# Substitutions in a minibinder against UPF0102 protein Syn6312_3114

The target was the UPF0102 protein Syn6312_3114 from Cyanophyceae.

Target sequence: MSQKIGQIGEQVLSQWLIAQAWQILAQNWHCSWGELDLIAQTPAGVVAFIEVKTRQSQSLDQGGLMAITPAKQRKIIHTAQLFLEQYPDYAALPCRFDVALVQYQSITNAQNFYLPLPTPGLEFLGQRGPYRFFLLDYLTDAFTP

Starting binder sequence: MKGYREMKVTAFVQNEDGDFDIYDGTLYVSEDKNTLILKVEGSDKPKIFERKEMINPTWAETKDGQLYVFEPNQ

Predicted structure:
């Protein structure tokens, strides 16, 4: 179940990036080695491999999961190399590894479904069903090969 | 389904924690719009709603207070 909300968080983030003039190259890209959450190209032409971490807004213990373990970093880097081997049009472009921290909260009042309630200090990404999504942080170049 | 119009939906079903479980499914609406049937992927048991359980076209609440939100796939 939390995996489905995470997929929705990725979808909402990707739509928000499109509104910022990014191009989405792939979502949930899989190969035999691993998976990449989101692959996008910035307006400046940089290929970003984005790990999307989605957490509930009131979960204090989730804040400590912002770091990506060295083992996970190596897996993401290797999977990104396989992506570039399969799609050579992107292989010569600069690339980076980003982390997006996405927060969600549920709406239990039907009257609020049609009106987004801004969370002070956070960027509103969008609403899906009873859930509102916000960008808690976006970490550019969060790790390097 | 005979006598029903159908649409593909994402169904958000309130769980015991006050959060929502998320399913791909199909919503069937009777011609008179008095009966809705939700079939979610991975379940053999359809959920049936009467019109009086609908708060609005996309939000239902059962007699036990469980919330269902339907989002048409676009």
């Amino acid at each position: 179940m939390s995996q489905k909300i995470g997929q929705i968080g990725e979808q909402v983030l990707s739509q928000w990036l499109i509104a910022q003039a990014w191009q989405i190259l792939a979502q949930n890209w899989h190969c035999s080695w691993g998976e990449l959450d989101l692959i996008a190209q910035t307006p400046a032409g940089v290929v970003a491999f984005i790990e999307v971490k989605t957490r509930q807004s009131q979960s204090l213990d989730q804040g400590g999961l912002m770091a990506i373990t060295p083992a996970k970093q190596r897996k993401i880097i290797h999977t990104a190399q396989l992506f570039l081997e399969q799609y050579p049009d992107y292989a010569a472009l600069p690339c980076r590894f980003d982390v997006a921290l996405v927060q969600y909260q549920s709406i239990t009042n039907a009257q609020n479904f049609y009106l987004p309630l801004p969370t002070p200090g956070l960027e509103f990404l969008g609403q899906r069903g009873p859930y509102r999504f916000f960008l808690l942080d976006y970490l550019t170049d969060a790790f390097t090969p | 389904m005979k006598g029903y119009r159908e649409m593909k939906v994402t169904a958000f079903v309130q769980n015991e924690d006050g959060d929502f479980d998320i399913y791909d499914g199909t919503l069937y609406v009777s011609e008179d719009k008095n009966t809705l049937i939700l079939k979610v992927e991975g379940s053999d048991k359809p959920k049936i709603f009467e019109r009086k359980e609908m708060i609005n076209p996309t939000w239902a609440e059962t007699k036990d207070g469980q919330l269902y939100v339907f989002e048409p796939n676009q």

All structures and binding effects described here were predicted by computation, and none was measured.

## Design 1: p.Phe12Arg/p.Asp19Met/p.Leu67Asn

In the starting binder, the initial reference, Phe12 lay against target Arg128–Tyr131, Asp19 hydrogen-bonded to target Tyr131, and Leu67 grazed target Thr108. Predicted binding was sharply reduced, with no reliable pose. Placing a positive charge beside the target's Arg128 may have contributed.

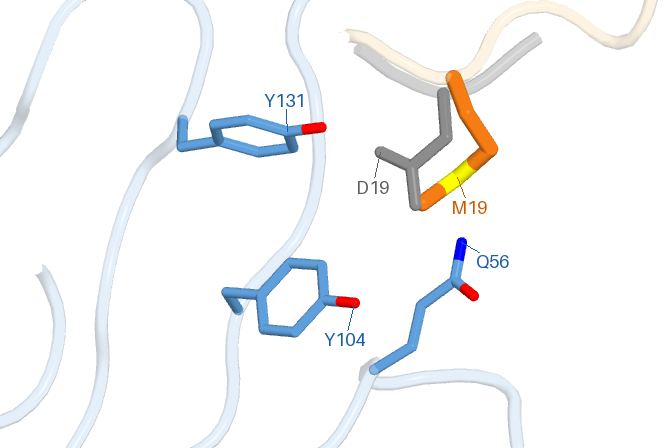
p.Asp19Met overlaid on the reference pose near target Gln56, Tyr104 and Tyr131, with the old side chain gray, the new one orange and target residues blue. Throughout, dashed lines are the polar contacts of just the one model drawn; the text counts only contacts that most of the models share.

## Design 2: p.Gly18Ala/p.Asp21Thr/p.Ile22Thr

All lay in the binder's second strand: Gly18 brushed target Ser106, Asp21 had no consistent partner, and Ile22 rested on target helix residues Ile5 and Ile8. The set was predicted to be damaging. Its placement was uncertain, but a smaller, polar threonine might cover those isoleucines poorly.

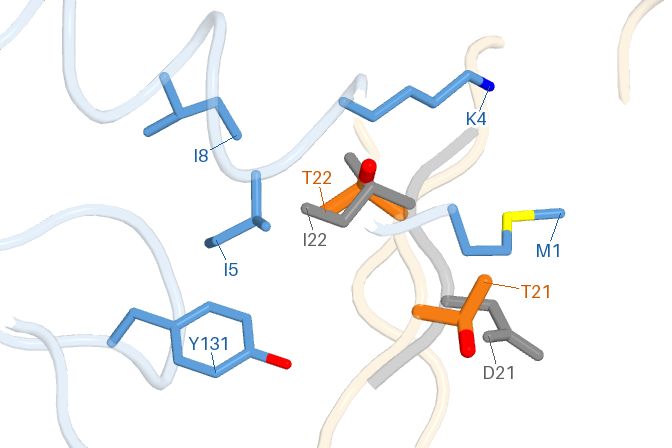
p.Ile22Thr and p.Asp21Thr overlaid on the reference pose near target Ile5, Ile8 and Tyr131.

## Design 3: p.Tyr23Trp/p.Thr58Asn/p.Glu71Asp

Binder Tyr23 skimmed target Met1, and loop residue Thr58 skimmed target Tyr114. Glu71 formed a salt bridge with target Arg128 and a hydrogen bond to the target's Gly129 backbone. Predicted binding improved, making this the reference.

Trp23 covered target Met1 and Ser2, while Asn58 met target Phe113 and hydrogen-bonded to target Tyr114. Asp71 kept the salt bridge, although the Gly129 hydrogen bond disappeared, as did that from binder Asp19 to target Tyr131. The added contacts probably outweighed these losses.

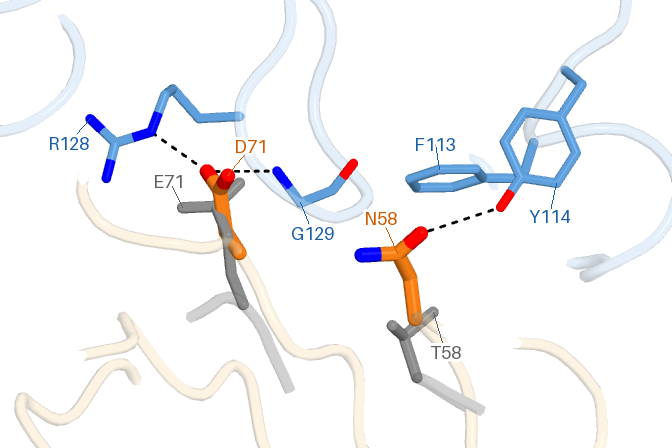
p.Glu71Asp and p.Thr58Asn with target Phe113, Tyr114, Arg128 and Gly129.

## Design 4: p.Phe12Met/p.Ile55Leu/p.Asp71Tyr

Binder Phe12 and Asp71 both contacted the target's Arg128 region, and Ile55 lightly touched target Ala110. The combination was predicted to be severely damaging and gave no dependable complex. Losing an aromatic ring and a salt bridge together was a plausible cause.

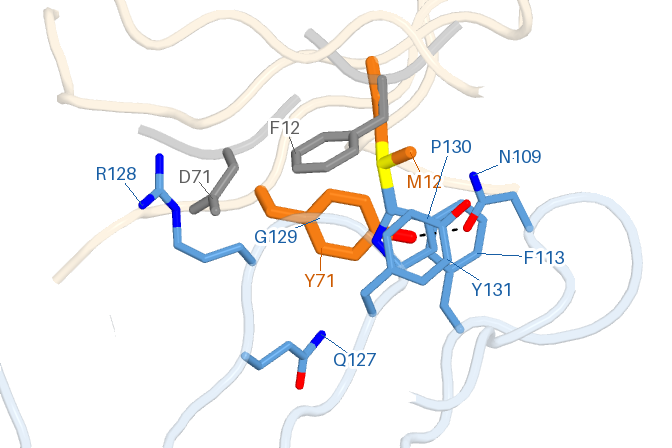
p.Phe12Met and p.Asp71Tyr with target Arg128, Gly129, Pro130 and Tyr131.

## Design 5: p.Pro57Tyr/p.Val69Phe/p.Asp71Glu

Binder Pro57 grazed target Tyr114, Val69 sat on target Gly129 and Pro130, and Asp71 paired with target Arg128. Predicted binding was reduced, and the pose was unresolved. Glutamate preserved the charge, so crowding at position 69 or altered loop shape at 57 seemed likelier explanations.

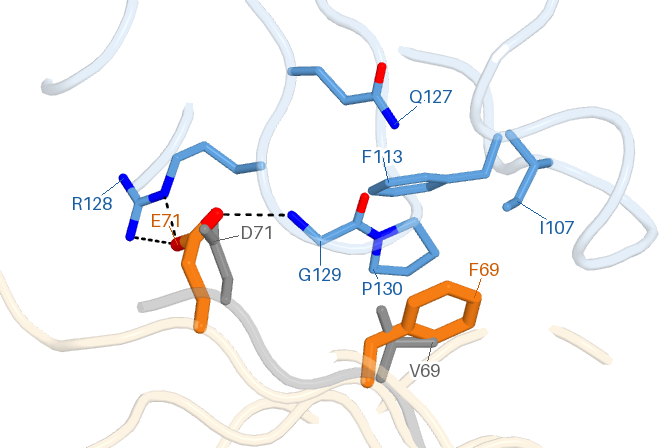
p.Val69Phe and p.Asp71Glu with target Phe113, Arg128, Gly129 and Pro130.

## Design 6: p.Pro57Glu

Binder Pro57 made only marginal contact with target Tyr114. Replacing it alone was predicted to be highly damaging, leaving no credible pose. So faint a contact could not explain this; proline's rigid backbone may have shaped the binder loop leading to Trp59.

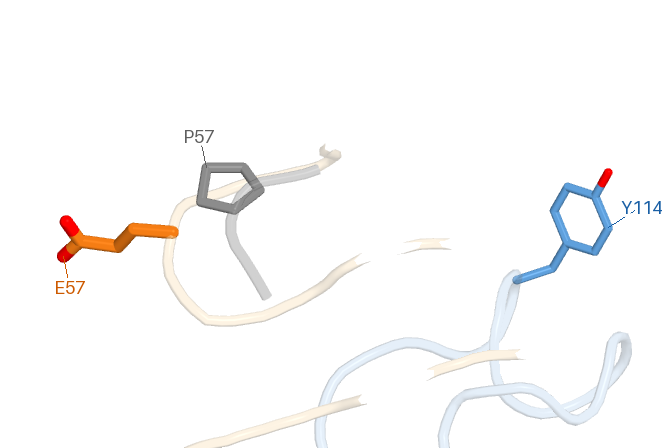
p.Pro57Glu beside target Tyr114.

## Design 7: p.Ile22Trp/p.Trp23Tyr/p.Asp24Thr

Binder Ile22 contacted target Gln3 and Ile5 and shared a backbone hydrogen bond with Gln3. Trp23 covered target Met1 and Ser2, and Asp24 hydrogen-bonded to target Gln3. Predicted binding was greatly reduced. No trustworthy pose emerged, but the substitutions may have jointly spoiled the fit along the target's N-terminus.

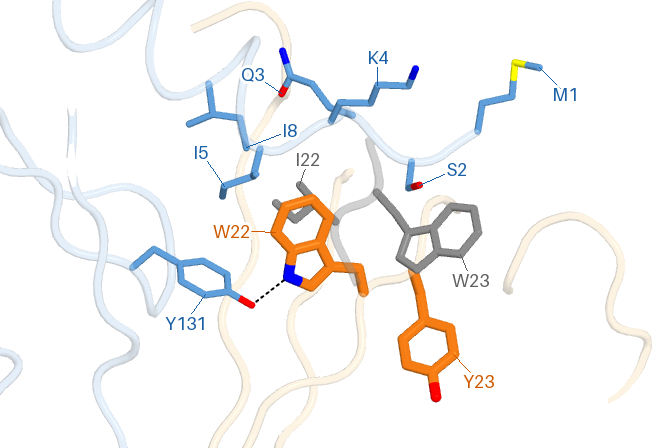
p.Ile22Trp and p.Trp23Tyr with target Met1, Ser2, Gln3 and Ile5.

## Design 8: p.Asp19Glu

Binder Asp19 now only just reached target Gln56 and Tyr131. Lengthening it was predicted to be advantageous, and Glu19 was carried into the reference. It hydrogen-bonded to target Gln56, Ser106 and Tyr131, suggesting that the extra methylene brought the carboxylate within range of these polar groups.

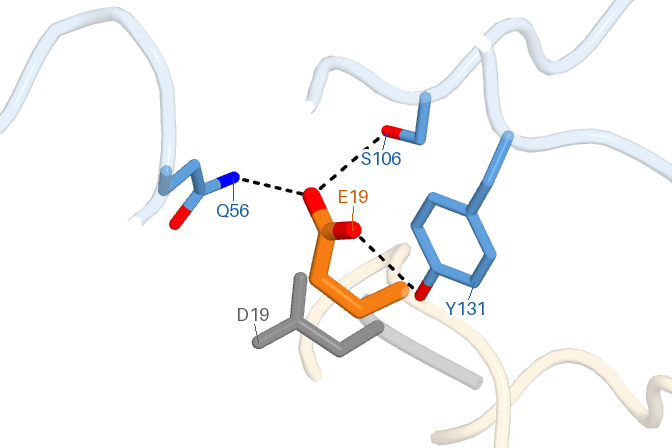
p.Asp19Glu with target Gln56, Ser106 and Tyr131.

## Design 9: p.Trp23Ala

The ring of binder Trp23 lay over target Met1 and Ser2. With alanine, predicted binding was reduced. Ala23 scarcely reached either residue, implying that a broad side chain was useful here.

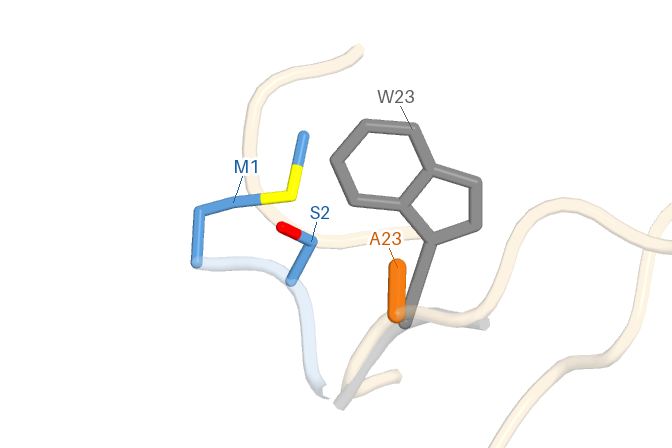
p.Trp23Ala with target Met1 and Ser2.

## Design 10: p.Glu19Ser/p.Glu41Asp/p.Asn56Glu

Binder Glu19 hydrogen-bonded to target Gln56, Ser106 and Tyr131, while loop residues Glu41 and Asn56 brushed target Met1 and Ala110, respectively. The set was predicted to be strongly damaging.

Ser19 had no lasting partner, and Asp41 still only grazed target Met1. Binder Phe20 lost its backbone hydrogen bond to target Tyr131, and Trp59 left target Asn109. New packing of binder Glu56 on target Tyr114 and Val69 on target Phe113 apparently could not compensate.

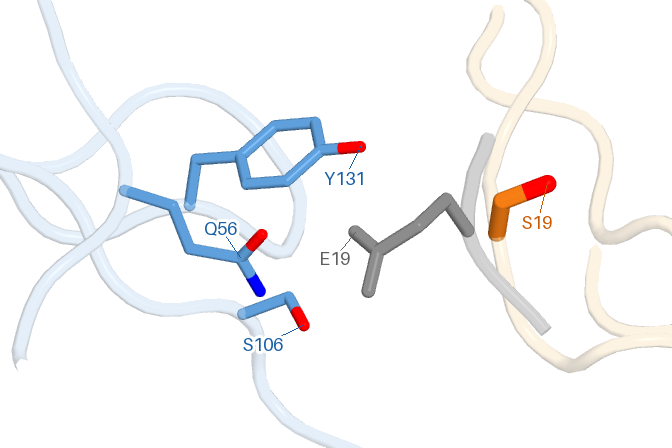
p.Glu19Ser with target Gln56, Ser106 and Tyr131.

## Design 11: p.Pro57Glu

This substitution was repeated in the Glu19 reference, where binder Pro57 had no persistent target contact. Predicted binding was again greatly reduced, without a reliable pose. This supported an indirect role in loop shape, although an unfavorable charge remained possible.

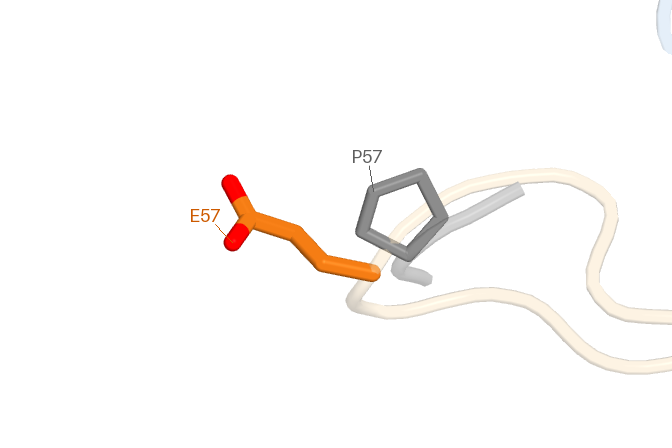
p.Pro57Glu, with no target residue near enough to be drawn.

## Design 12: p.Trp59Ser

Trp59, in the binder's fifth strand, spanned target Thr108, Asn109, Ala110 and Phe113. Serine was predicted to be severely damaging, and the binder could not be placed with confidence. A small polar group presumably could not replace the indole's broad packing surface.

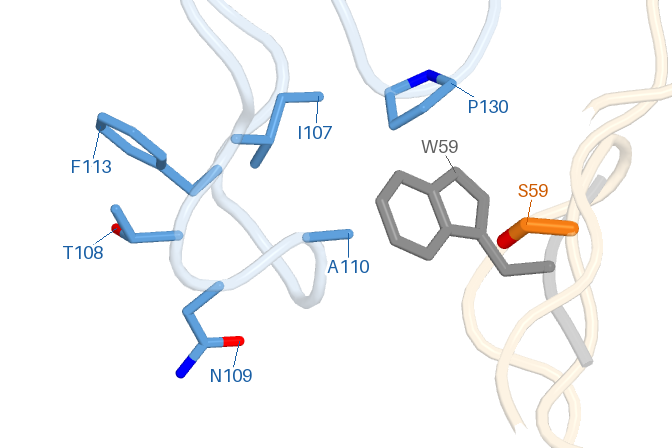
p.Trp59Ser with target Ile107–Ala110, Phe113 and Pro130.

## Design 13: p.Gln14Ser/p.Phe20Val/p.Val69Ile

Binder Gln14 skimmed target Thr108, and Val69 contacted target Gly129 and Pro130. Phe20 lay on target Pro130 and Tyr131, with a backbone hydrogen bond to the latter. Predicted binding was sharply reduced, with no convincing pose. Removing the Phe20 ring was a plausible cause, though not an isolated one.

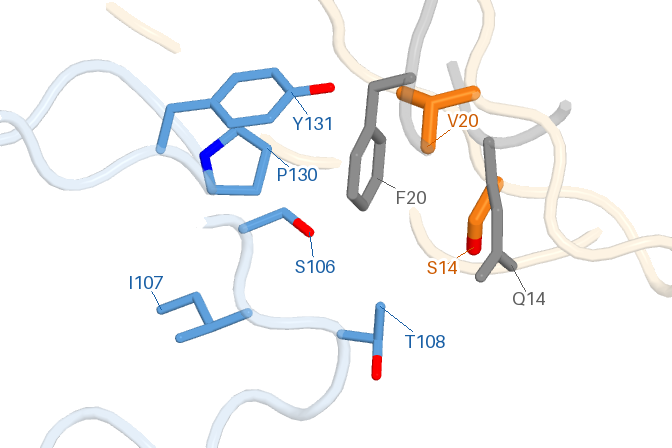
p.Phe20Val and p.Gln14Ser overlaid on the reference pose near target Thr108, Pro130 and Tyr131.

## Design 14: p.Glu19Asp/p.Glu41Met/p.Asp71Glu

Binder Glu19 bonded to target Gln56, Ser106 and Tyr131, and Glu41 grazed target Met1. Asp71 paired with target Arg128 and, in this reference, hydrogen-bonded to the target's Gly129 backbone. Together the substitutions were predicted to be very damaging.

Asp19 kept only its Tyr131 bond, and Met41 found no stable partner. Glu71 retained both polar interactions, but binder Thr10 lost a hydrogen bond to target Arg128, and Phe12 left target Ile8. Shortening residue 19 probably contributed, consistent with design 8.

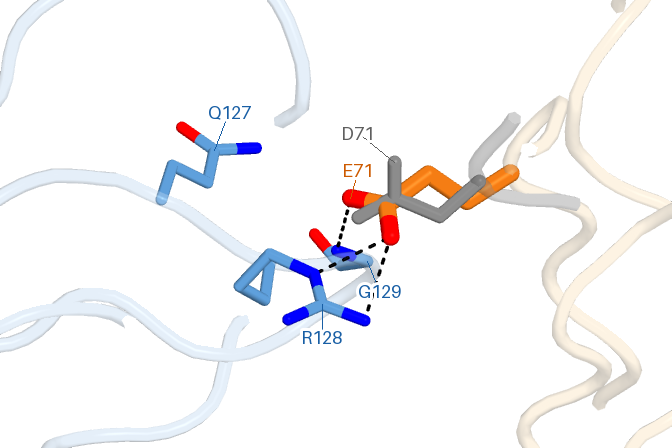
p.Asp71Glu with target Gln127, Arg128 and Gly129.

## Design 15: p.Glu41Lys

Binder Glu41 lay just within reach of target Met1. Charge reversal was predicted to be tolerated, with binding essentially unchanged, and the reference kept glutamate. Lys41 formed a backbone-to-backbone hydrogen bond with target Met1, and binder Val69 met target Phe113. Side-chain charge seemed unimportant at this peripheral position.

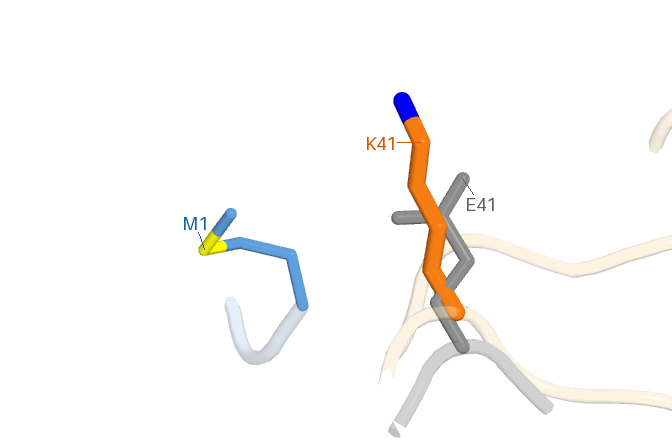
p.Glu41Lys beside target Met1.

## Design 16: p.Phe12Ile/p.Glu19Asp/p.Phe20Met

Binder Phe12 and Phe20 both covered target Pro130 and Tyr131, with Phe12 also reaching target Ile8, Arg128 and Gly129. Glu19 bonded to target Gln56, Ser106 and Tyr131. Predicted binding was greatly reduced, and no pose was dependable. Hydrophobicity alone may not have replaced the flat rings, though the shorter acid confounded that reading.

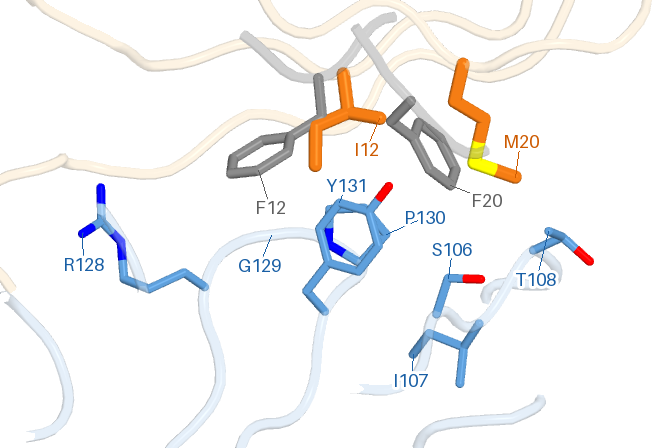
p.Phe20Met and p.Phe12Ile overlaid on the reference pose near target Arg128–Tyr131.

## Design 17: p.Phe20Ile/p.Glu41Tyr/p.Asp71His

Binder Phe20 rested on target Pro130 and Tyr131, Glu41 brushed target Met1, and Asp71 formed the salt bridge to target Arg128. The combination was predicted to be highly damaging and left the pose uncertain. Losing the ring, the negative charge at 71, or both could account for this.

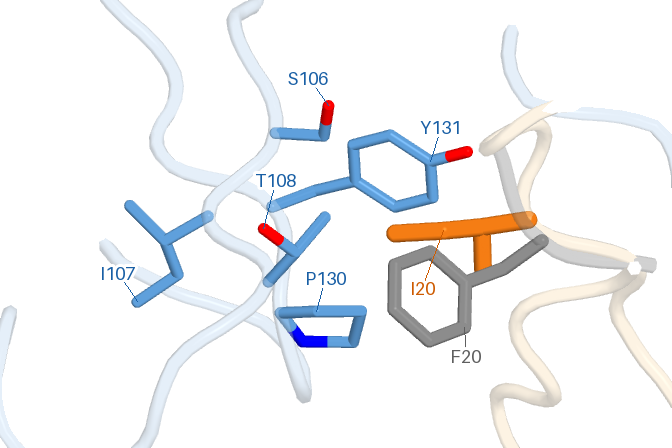
p.Phe20Ile overlaid on the reference pose near target Ser106, Pro130 and Tyr131.

## Design 18: p.Glu53Asp/p.Ile55Leu/p.Leu67Asn

Binder Glu53 had no regular target partner, Ile55 only grazed target Ala110, and Leu67 contacted target Thr108. The set was predicted to be advantageous and became the reference.

Leu55 settled on target Ala110, while Asp53 and Asn67 made no sustained contact. Binder Asn56 gained a hydrogen bond to the target's Ala110 backbone, Pro57 met target Tyr114, and Val69 met target Phe113. The loop appeared better seated, although no single substitution could be credited. Leu55 and Asn67 had appeared in designs 4 and 1, so those losses more likely came from the accompanying substitutions.

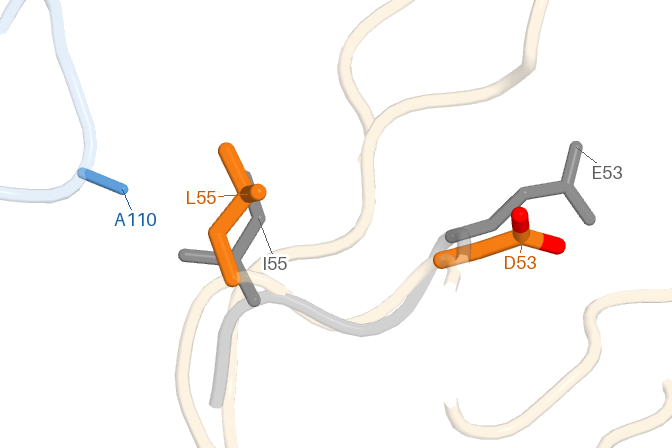
p.Ile55Leu and p.Glu53Asp with target Ala110.

## Design 19: p.Asn56His

Binder Asn56 hydrogen-bonded to the target's Ala110 backbone and leaned on target Tyr114. Histidine reduced predicted binding. It contacted target Phe113 instead, while binder Asn58 lost its hydrogen bond to target Tyr114 and Asp71 stopped packing against target Gly129. The compact amide probably suited this loop better than a ring.

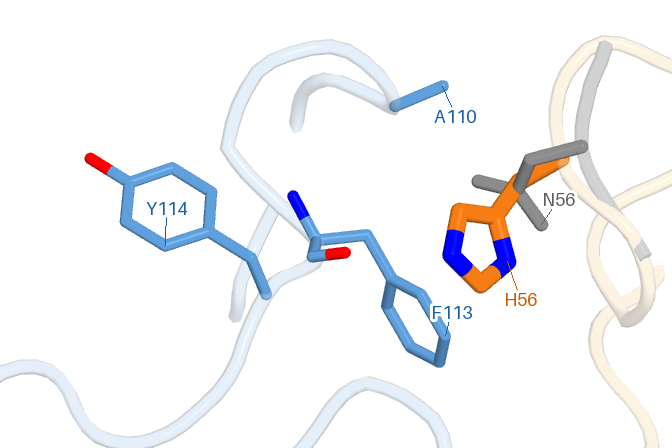
p.Asn56His with target Ala110, Phe113 and Tyr114.

## Final design and target preferences

Design 18 was the best overall, with a confidently modelled interface and predicted binding far better than the start. It carried p.Asp19Glu/p.Tyr23Trp/p.Glu53Asp/p.Ile55Leu/p.Thr58Asn/p.Leu67Asn/p.Glu71Asp.

Final binder sequence: MKGYREMKVTAFVQNEDGEFDIWDGTLYVSEDKNTLILKVEGSDKPKIFERKDMLNPNWAETKDGQNYVFDPNQ

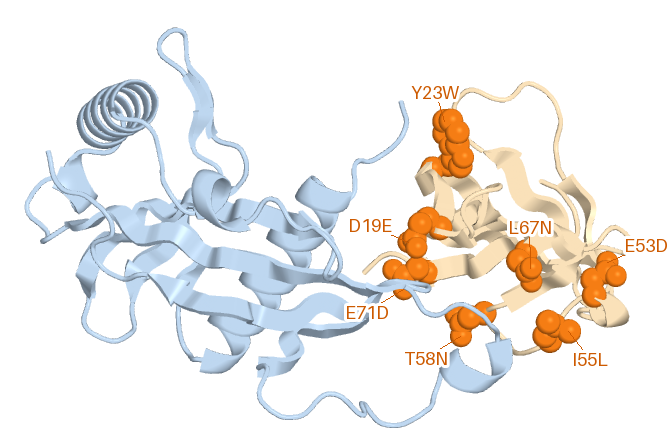
The final complex, with the target pale blue, the binder pale orange and side chains differing from the start as orange spheres.

The predictions favored aromatic binder residues Phe12 and Phe20 over target Pro130 and Tyr131, and an acid at binder position 71 facing target Arg128, although these were only changed in combinations. Single substitutions supported a long acid at binder position 19 for target Gln56, Ser106 and Tyr131, tryptophan at 59 against target Ile107–Ala110 and Phe113, and a large side chain at 23 by the target's N-terminus.

The favored binder loop held Leu55, Asn56, Pro57 and Asn58, combining hydrophobic packing and amide hydrogen bonds along target Ala110, Phe113 and Tyr114. Compact hydrophobic residues at binder positions 22 and 69 completed the modelled fit. The predictions argued against shrinking either tryptophan, shortening Glu19, replacing Pro57 or putting histidine at 56, and more tentatively against removing the phenylalanine rings or the negative charge at 71.